Nanobody variants against segregation and condensation protein B

A tyrosine near the end of a helix is the lone aromatic residue at this site on segregation and condensation protein B from Alkaliphilus metalliredigens. An arginine follows it, then a loop containing a proline. All structures here are computed, and the effect of each replacement is judged from the predicted interface rather than measured.

Target sequence: MDKNYIKAAIEAILFAWSDPISSSELSNILDIKVTETKEIMKEMIDEFNFHKRGIQIIQMNDHYQMSTRAEYHEILQKLFEPKQNKGLTQASLETLAIIAYRQPITKTEIESVRGVKCDKAISTLFEKNLIEDRGRLEKTGRPILFGTTLHFLKNFGLKSLEDLPKITEIDQANEEELIKDIYNQQLKGR

Starting nanobody: EVQLVESGGGLVQPGGSLTLSCAASGSISDIKSMAWYRQAPGKKRELVAEIFADGRTNYMDSVKGRFTISRDNAKNSVYLQMNSLRAEDTAVYYCAARKGGEIRDLYSHWGQGTLVTVSS

Co-folded model of the target and the binder:
Amino acid sequence: MDKNYIKAAIEAILFAWSDPISSSELSNILDIKVTETKEIMKEMIDEFNFHKRGIQIIQMNDHYQMSTRAEYHEILQKLFEPKQNKGLTQASLETLAIIAYRQPITKTEIESVRGVKCDKAISTLFEKNLIEDRGRLEKTGRPILFGTTLHFLKNFGLKSLEDLPKITEIDQANEEELIKDIYNQQLKGR
Amino acid sequence: EVQLVESGGGLVQPGGSLTLSCAASGSISDIKSMAWYRQAPGKKRELVAEIFADGRTNYMDSVKGRFTISRDNAKNSVYLQMNSLRAEDTAVYYCAARKGGEIRDLYSHWGQGTLVTVSS
Repeated sequence: MDKNYIKAAIEAILFAWSDPISSSELSNILDIKVTETKEIMKEMIDEFNFHKRGIQIIQMNDHYQMSTRAEYHEILQKLFEPKQNKGLTQASLETLAIIAYRQPITKTEIESVRGVKCDKAISTLFEKNLIEDRGRLEKTGRPILFGTTLHFLKNFGLKSLEDLPKITEIDQANEEELIKDIYNQQLKGR
Repeated sequence: EVQLVESGGGLVQPGGSLTLSCAASGSISDIKSMAWYRQAPGKKRELVAEIFADGRTNYMDSVKGRFTISRDNAKNSVYLQMNSLRAEDTAVYYCAARKGGEIRDLYSHWGQGTLVTVSS
């Protein structure tokens, strides 16, 4: 098989495939030896670096991934920054606050506190990796228990759940505002 | 409407062991966590250990490795196994429960307490 064809095929694979891919997997797809694949990848990495285009090939041990170059990181952040930093709707923040302060908690219990359905808010919080499935309550029906993730702690600048602002009996209605204040501080400091 | 009854307290020598039990009754189907608190004379009540419905546990630093909280769902009971007891563990130990939808760390249901004395 022509080497230029193989390089173009690898480029197409890396462009289309979002996860890192191993030299063994590339070799199987292309029907060539792993040693030949590794040699070609070394050549391609050097070629991409030499031309200093907007993209590069990153090697992680035995895996490869197409990525943007570090020097364009700031420009690319401008592309995503408004969408990412606009963040959560009020409904999602309220639902997140309930989960953060009352976890482990079921969907029915969240809806009891909110007074409305929370399916969309829960889906959004999962997409952002702010909540997780904590298993099931050991009762009939076995409803899912929700809790916050390590990503929640990182995103809100907390070392642990104990660092959440304390809620007193007088302040129980303010849990949404406490989470909102922390969230806005994190957005501002970016 | 939740009743919590502690037992197993007593006098023990330093280095000894005790097991505290807490039996829950009443409207218990939606309990999301149970805990042991303790209060020494002249001190504030403090969280010792807690166990959540998802099986996660939490311990105060000074008891980690010495105390183990566990749950028996069939008996609706929570236990605190206390090993390597020290004089500073002397306190009244209280069982507490939190029902679904209530705020973490604001336990609303309490037992009457059981005295643990660690003395030579």

Numbering runs sequentially along each chain, without an antibody scheme. Each variant is built from and compared with the template, the best design so far.

1. I103L replaces a CDR3 isoleucine that rests against target R102, I167 and Q172. Computed binding goes up, and this variant becomes the template. Leucine keeps R102 and I167 and trades Q172 for target Y101. The two side chains are the same size, so the gain probably comes from shape, with leucine's more distant branch better placed to meet the tyrosine.

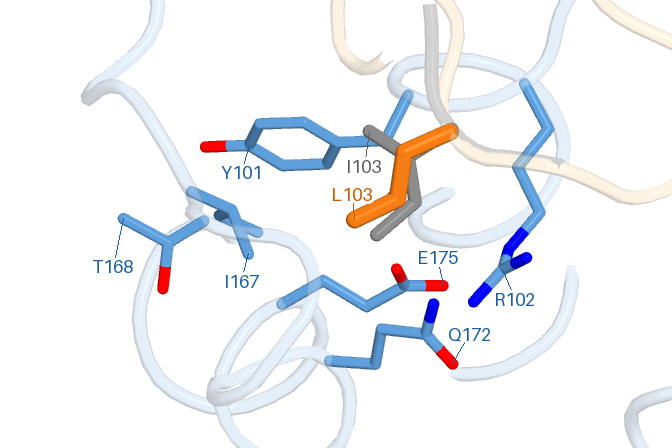
I103L beside target Y101, R102, I167 and Q172, with the old side chain gray, the new one orange and target residues blue. Throughout, dashed lines are the polar contacts of just the one model drawn; the text follows the consensus of the predictions, so the two can differ.

2. R98G removes a CDR3 arginine that hydrogen-bonds to the target backbone at R102 and Q103. The variant comes out far behind in the prediction, and the nanobody can no longer be placed reliably. The lost hydrogen bonds may be responsible, though glycine could also loosen the base of the loop.

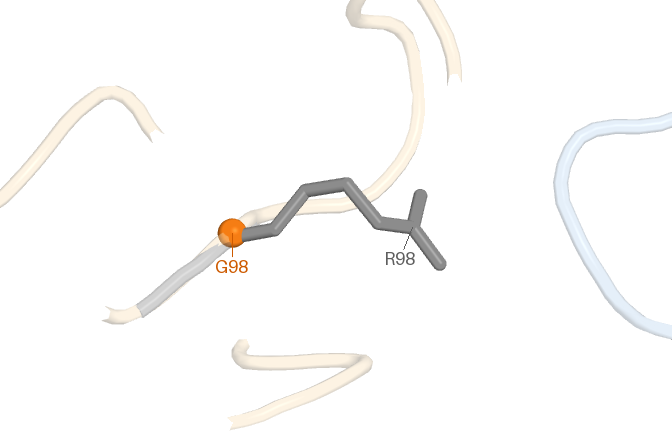
R98G, with the old binder laid onto the new pose.

3. K32V changes a CDR1 lysine that forms a salt bridge with target E109 and lies against L137 and L145. The modelled interface improves, and valine is carried forward. It contacts target P104, which binder D54 now leaves, while binder D105 ends up near the like-charged target E162. A compact nonpolar group beside the proline seems to be worth more here than the lysine's charge pair.

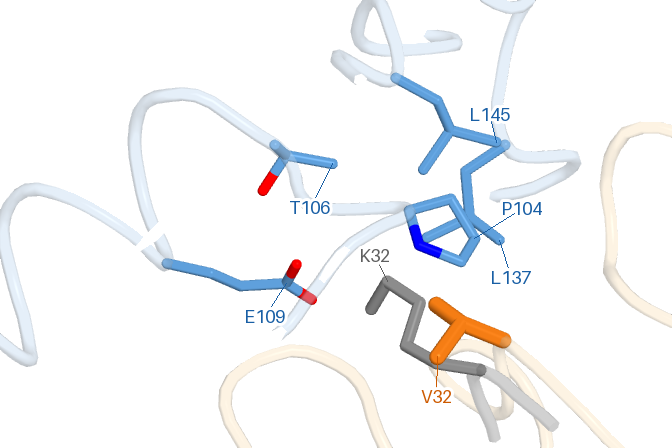
K32V among target P104, E109, L137 and L145.

4. D105W replaces that CDR3 aspartate, which sits near target E162 and pairs with K166. Computed binding goes down slightly, so aspartate stays. Tryptophan lies against target Y101, K166 and I167 and hydrogen-bonds to the I167 backbone, while binder R98 loses its bond to target R102. The added packing apparently falls just short of repaying the lost polar contacts.

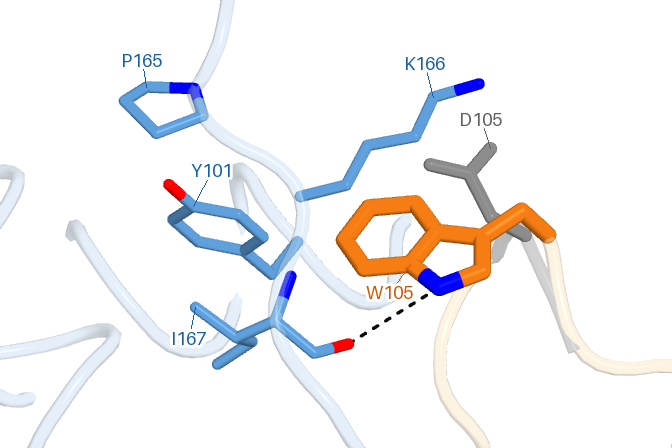
D105W with target Y101, P165, K166 and I167.

5. S29G and G100V are made together. In CDR1, S29 only grazes target L137, E138 and K139, and in CDR3, G100 hardly reaches target E109. The pair comes out ahead in the prediction, and both enter the template. G29 remains peripheral, but V100 settles against target I105, E109 and L137, and binder V32 picks up L145. The salt bridge from binder D54 to target R134 is lost, as is the bond from binder R98 to target R102. Valine filling a partly hydrophobic space is the likelier source of the gain, although neither replacement is tested alone.

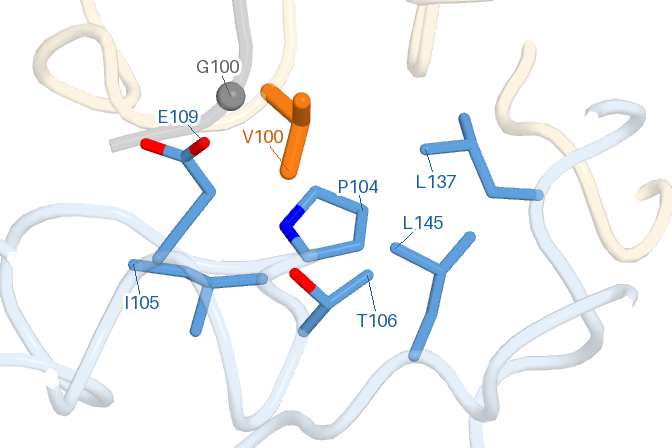
G100V with target I105, E109 and L137.

6. R56Q and R104F replace two arginines. In CDR2, R56 pairs with target E132 and leans on R134 despite their shared charge. In CDR3, R104 has a backbone-to-backbone hydrogen bond with target Y101, rests against Y101 and L161, bonds to the L161 backbone and forms a salt bridge with E162. The modelled interface deteriorates sharply, leaving no dependable pose, and both replacements are dropped. Neither new residue can pair its charge with a glutamate, which may explain the result, but their shares of the loss cannot be separated.

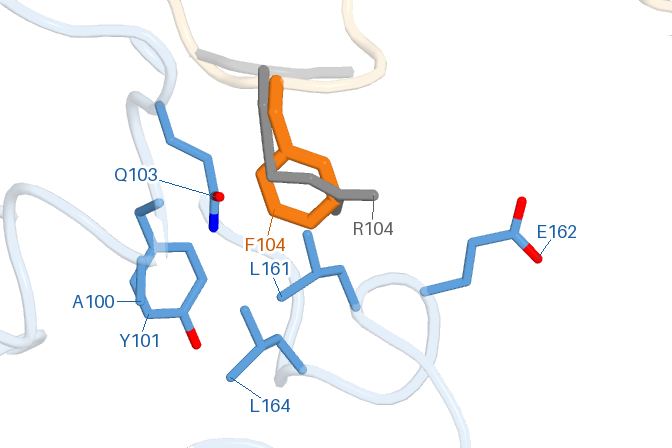
R104F with target Y101, Q103, L161 and E162.

7. G101E adds an acidic side chain to a CDR3 glycine whose backbone hydrogen-bonds to target R102. Computed binding goes down steeply, and the template keeps glycine. The backbone bond survives, but the glutamate presses against target E109. Binder R104 also loses its salt bridge to target E162, and new bonds to the target backbone elsewhere do not compensate. Charge repulsion is a plausible cause, as is simple crowding.

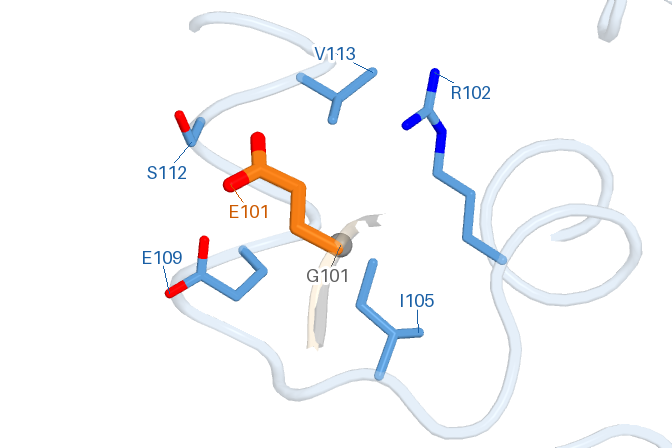
G101E near target R102, I105, E109 and V113.

8. R104P replaces the arginine that engages target Y101, L161 and E162, this time leaving binder R56 in place. In the prediction the variant falls far behind, and it is set aside. Proline makes only glancing contact with target Y101 and R102. The interface also rearranges, with binder R56 leaving target E132 for Q103 and L161, and binder D30 losing its salt bridge to target K139. Proline has neither a backbone NH nor a long charged side chain, so it probably removes both ways in which this position holds the target.

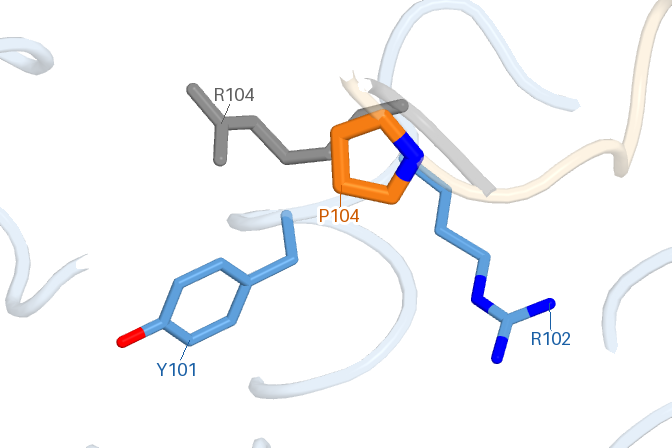
R104P near target Y101 and R102, with the old binder laid onto the new pose.

9. G101I puts a branched, uncharged side chain on the glycine that bonds to target R102. The modelled interface deteriorates severely, so glycine stays. Isoleucine keeps the backbone bond and touches target E109 and V113, but binder V32, F52 and V100 lose their contacts with target L145, P104 and L137, respectively. Since both an acidic and a nonpolar residue fare badly, lack of room is a better explanation than charge alone. The loop may also need a backbone shape that favors glycine.

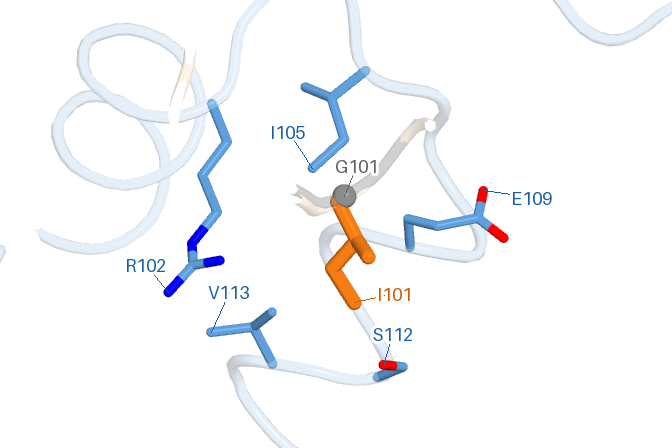
G101I near target R102, E109, S112 and V113.

10. F52Y adds a hydroxyl to the CDR2 ring that lies on target P104. Computed binding is essentially unchanged, and the template retains phenylalanine. Tyrosine meets the same proline, while binder L103 gains target Q172 and binder R104 loses its bond to the L161 backbone. Aromatic rings pack well against proline, and the ring shared by both residues probably does the work.

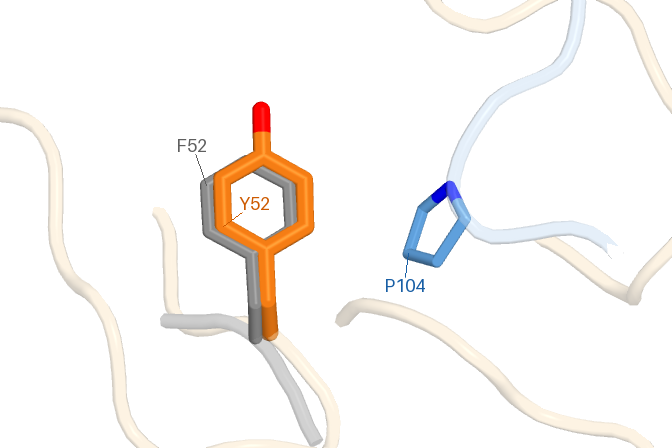
F52Y against target P104.

11. R104N puts a short, neutral amide in place of the arginine spanning target Y101, L161 and E162. This variant comes out behind in the prediction and is not kept. Asparagine preserves the backbone pairing with Y101, touches Y101 and R102, and hydrogen-bonds to the target backbone at A100, Y101 and Q103. It does not reach L161 or E162. The local bonds may explain why it costs less than proline, while the remaining deficit suggests that arginine's length and charge matter.

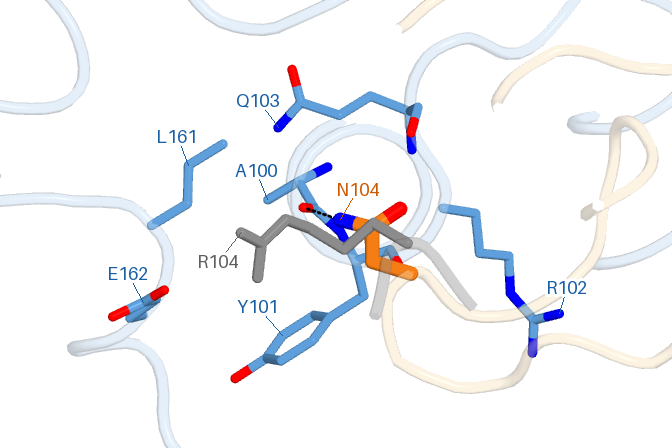
R104N with target A100, Y101, Q103, L161 and E162.

12. E102H and L103F alter adjacent CDR3 residues. E102 only brushes target Y101 and R102, whereas L103 sits against both and against I167. The prediction puts the pair about level with the template, which stays as it is. Histidine hydrogen-bonds to target E169, and phenylalanine extends the leucine's contacts to T168 and E169. Binder R104 loses its bond to the L161 backbone. Leucine may already cover the useful surface, though opposing effects of the two replacements cannot be excluded.

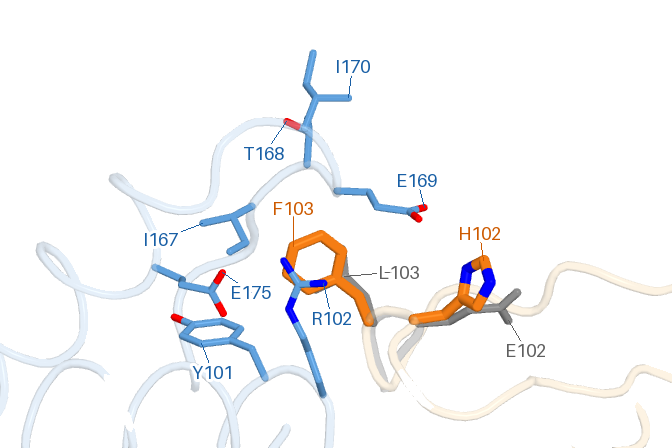
E102H and L103F with target Y101, R102, I167, T168 and E169.

13. G29I enlarges a CDR1 residue that scarcely meets target L137, E138 and K139. Computed binding holds about steady, and glycine is retained. Isoleucine now touches E138 and K139, while binder R104 again loses its L161 backbone bond. A nonpolar side chain probably gains little from lying against these charged loop residues.

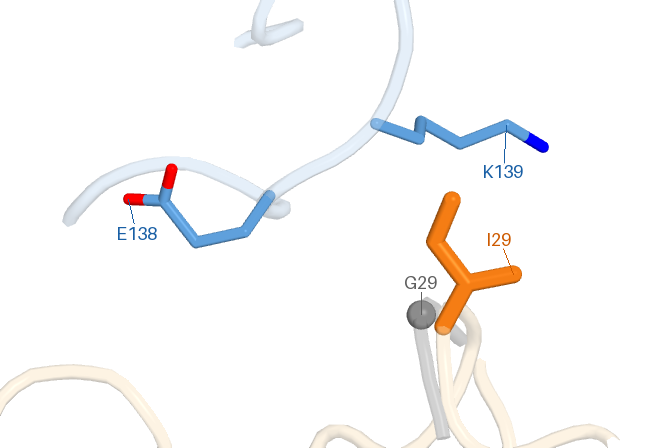
G29I beside target E138 and K139.

14. D54E lengthens a CDR2 aspartate that rests against target R134. The modelled interface is no better or worse to any clear degree, so the template stands. Glutamate keeps the R134 contact. Binder R98 regains its bond to target R102 and binder L103 reaches Q172, while binder V32 leaves P104 and L145 and binder R56 loses its salt bridge to E132. Either acid seems to suit the neighboring arginine, and the other shifts may cancel.

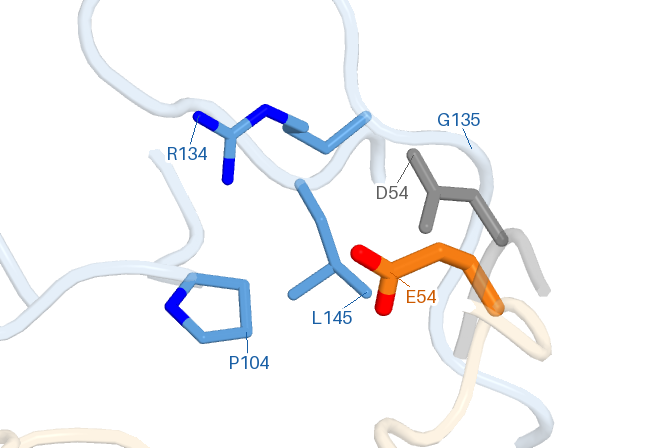
D54E with target P104, R134, G135 and L145.

15. A53V enlarges a CDR2 alanine in marginal contact with target R136 and L145. Computed binding goes up, and valine joins the template. It still only skims those residues and target R134, so the contacts do not explain the gain.

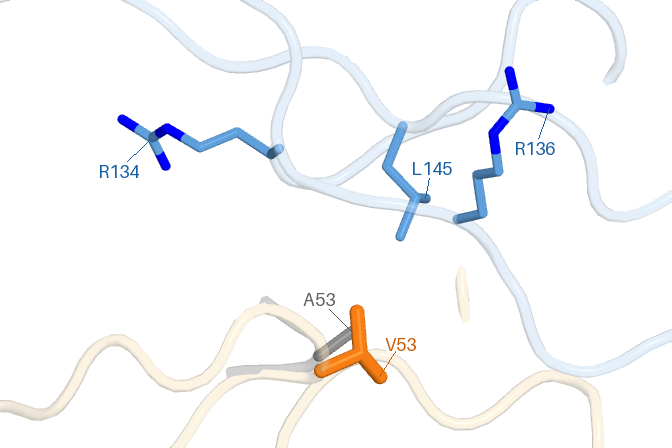
A53V near target R134, R136 and L145.

Variant 15 is the best design of the series, carrying S29G, K32V, A53V, G100V and I103L. It comes out far ahead of the starting nanobody in the prediction, and its interface is modelled with confidence.

Final sequence: EVQLVESGGGLVQPGGSLTLSCAASGSIGDIVSMAWYRQAPGKKRELVAEIFVDGRTNYMDSVKGRFTISRDNAKNSVYLQMNSLRAEDTAVYYCAARKVGELRDLYSHWGQGTLVTVSS

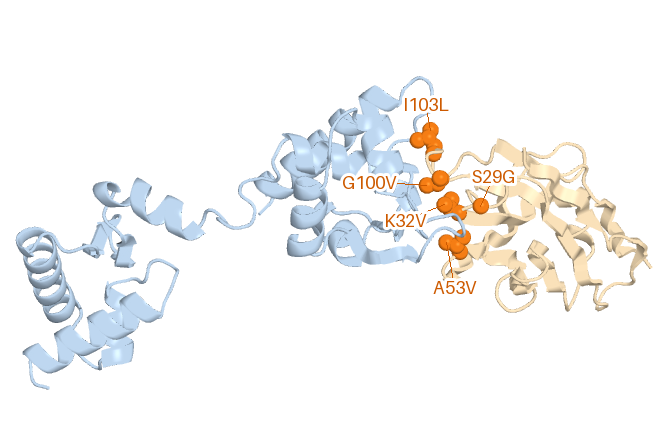
The whole final complex, with the target pale blue, the binder pale orange and side chains that differ from the start as orange spheres.

The predictions favor a binder whose CDR3 grips the target backbone from Y101 to Q103. Binder R98 reaches that backbone with its side chain, and binder G101 bonds to target R102 from a position that appears to have no room to spare. Binder position 104 does best with arginine, which combines backbone pairing to target Y101 with the reach and charge to engage L161 and E162.

Around this core, they favor modest nonpolar side chains on the binder: leucine at 103 against target Y101, R102 and I167, valine at 32 beside P104 and L145, and probably valine at 100 against I105 and L137. Valine is also preferred at 53, for reasons that remain unclear. Position 52 accepts phenylalanine or tyrosine over target P104, position 54 accepts either acid beside target R134, and position 29 takes glycine or isoleucine about equally well.

The replacements to avoid are glycine at binder 98, bulky residues at 101, and proline or asparagine at 104, along with the combination of R56Q and R104F. Extra contact is no guarantee of a gain, since the variants with larger side chains at 29, 103 and 105 touch more of the target without raising computed binding.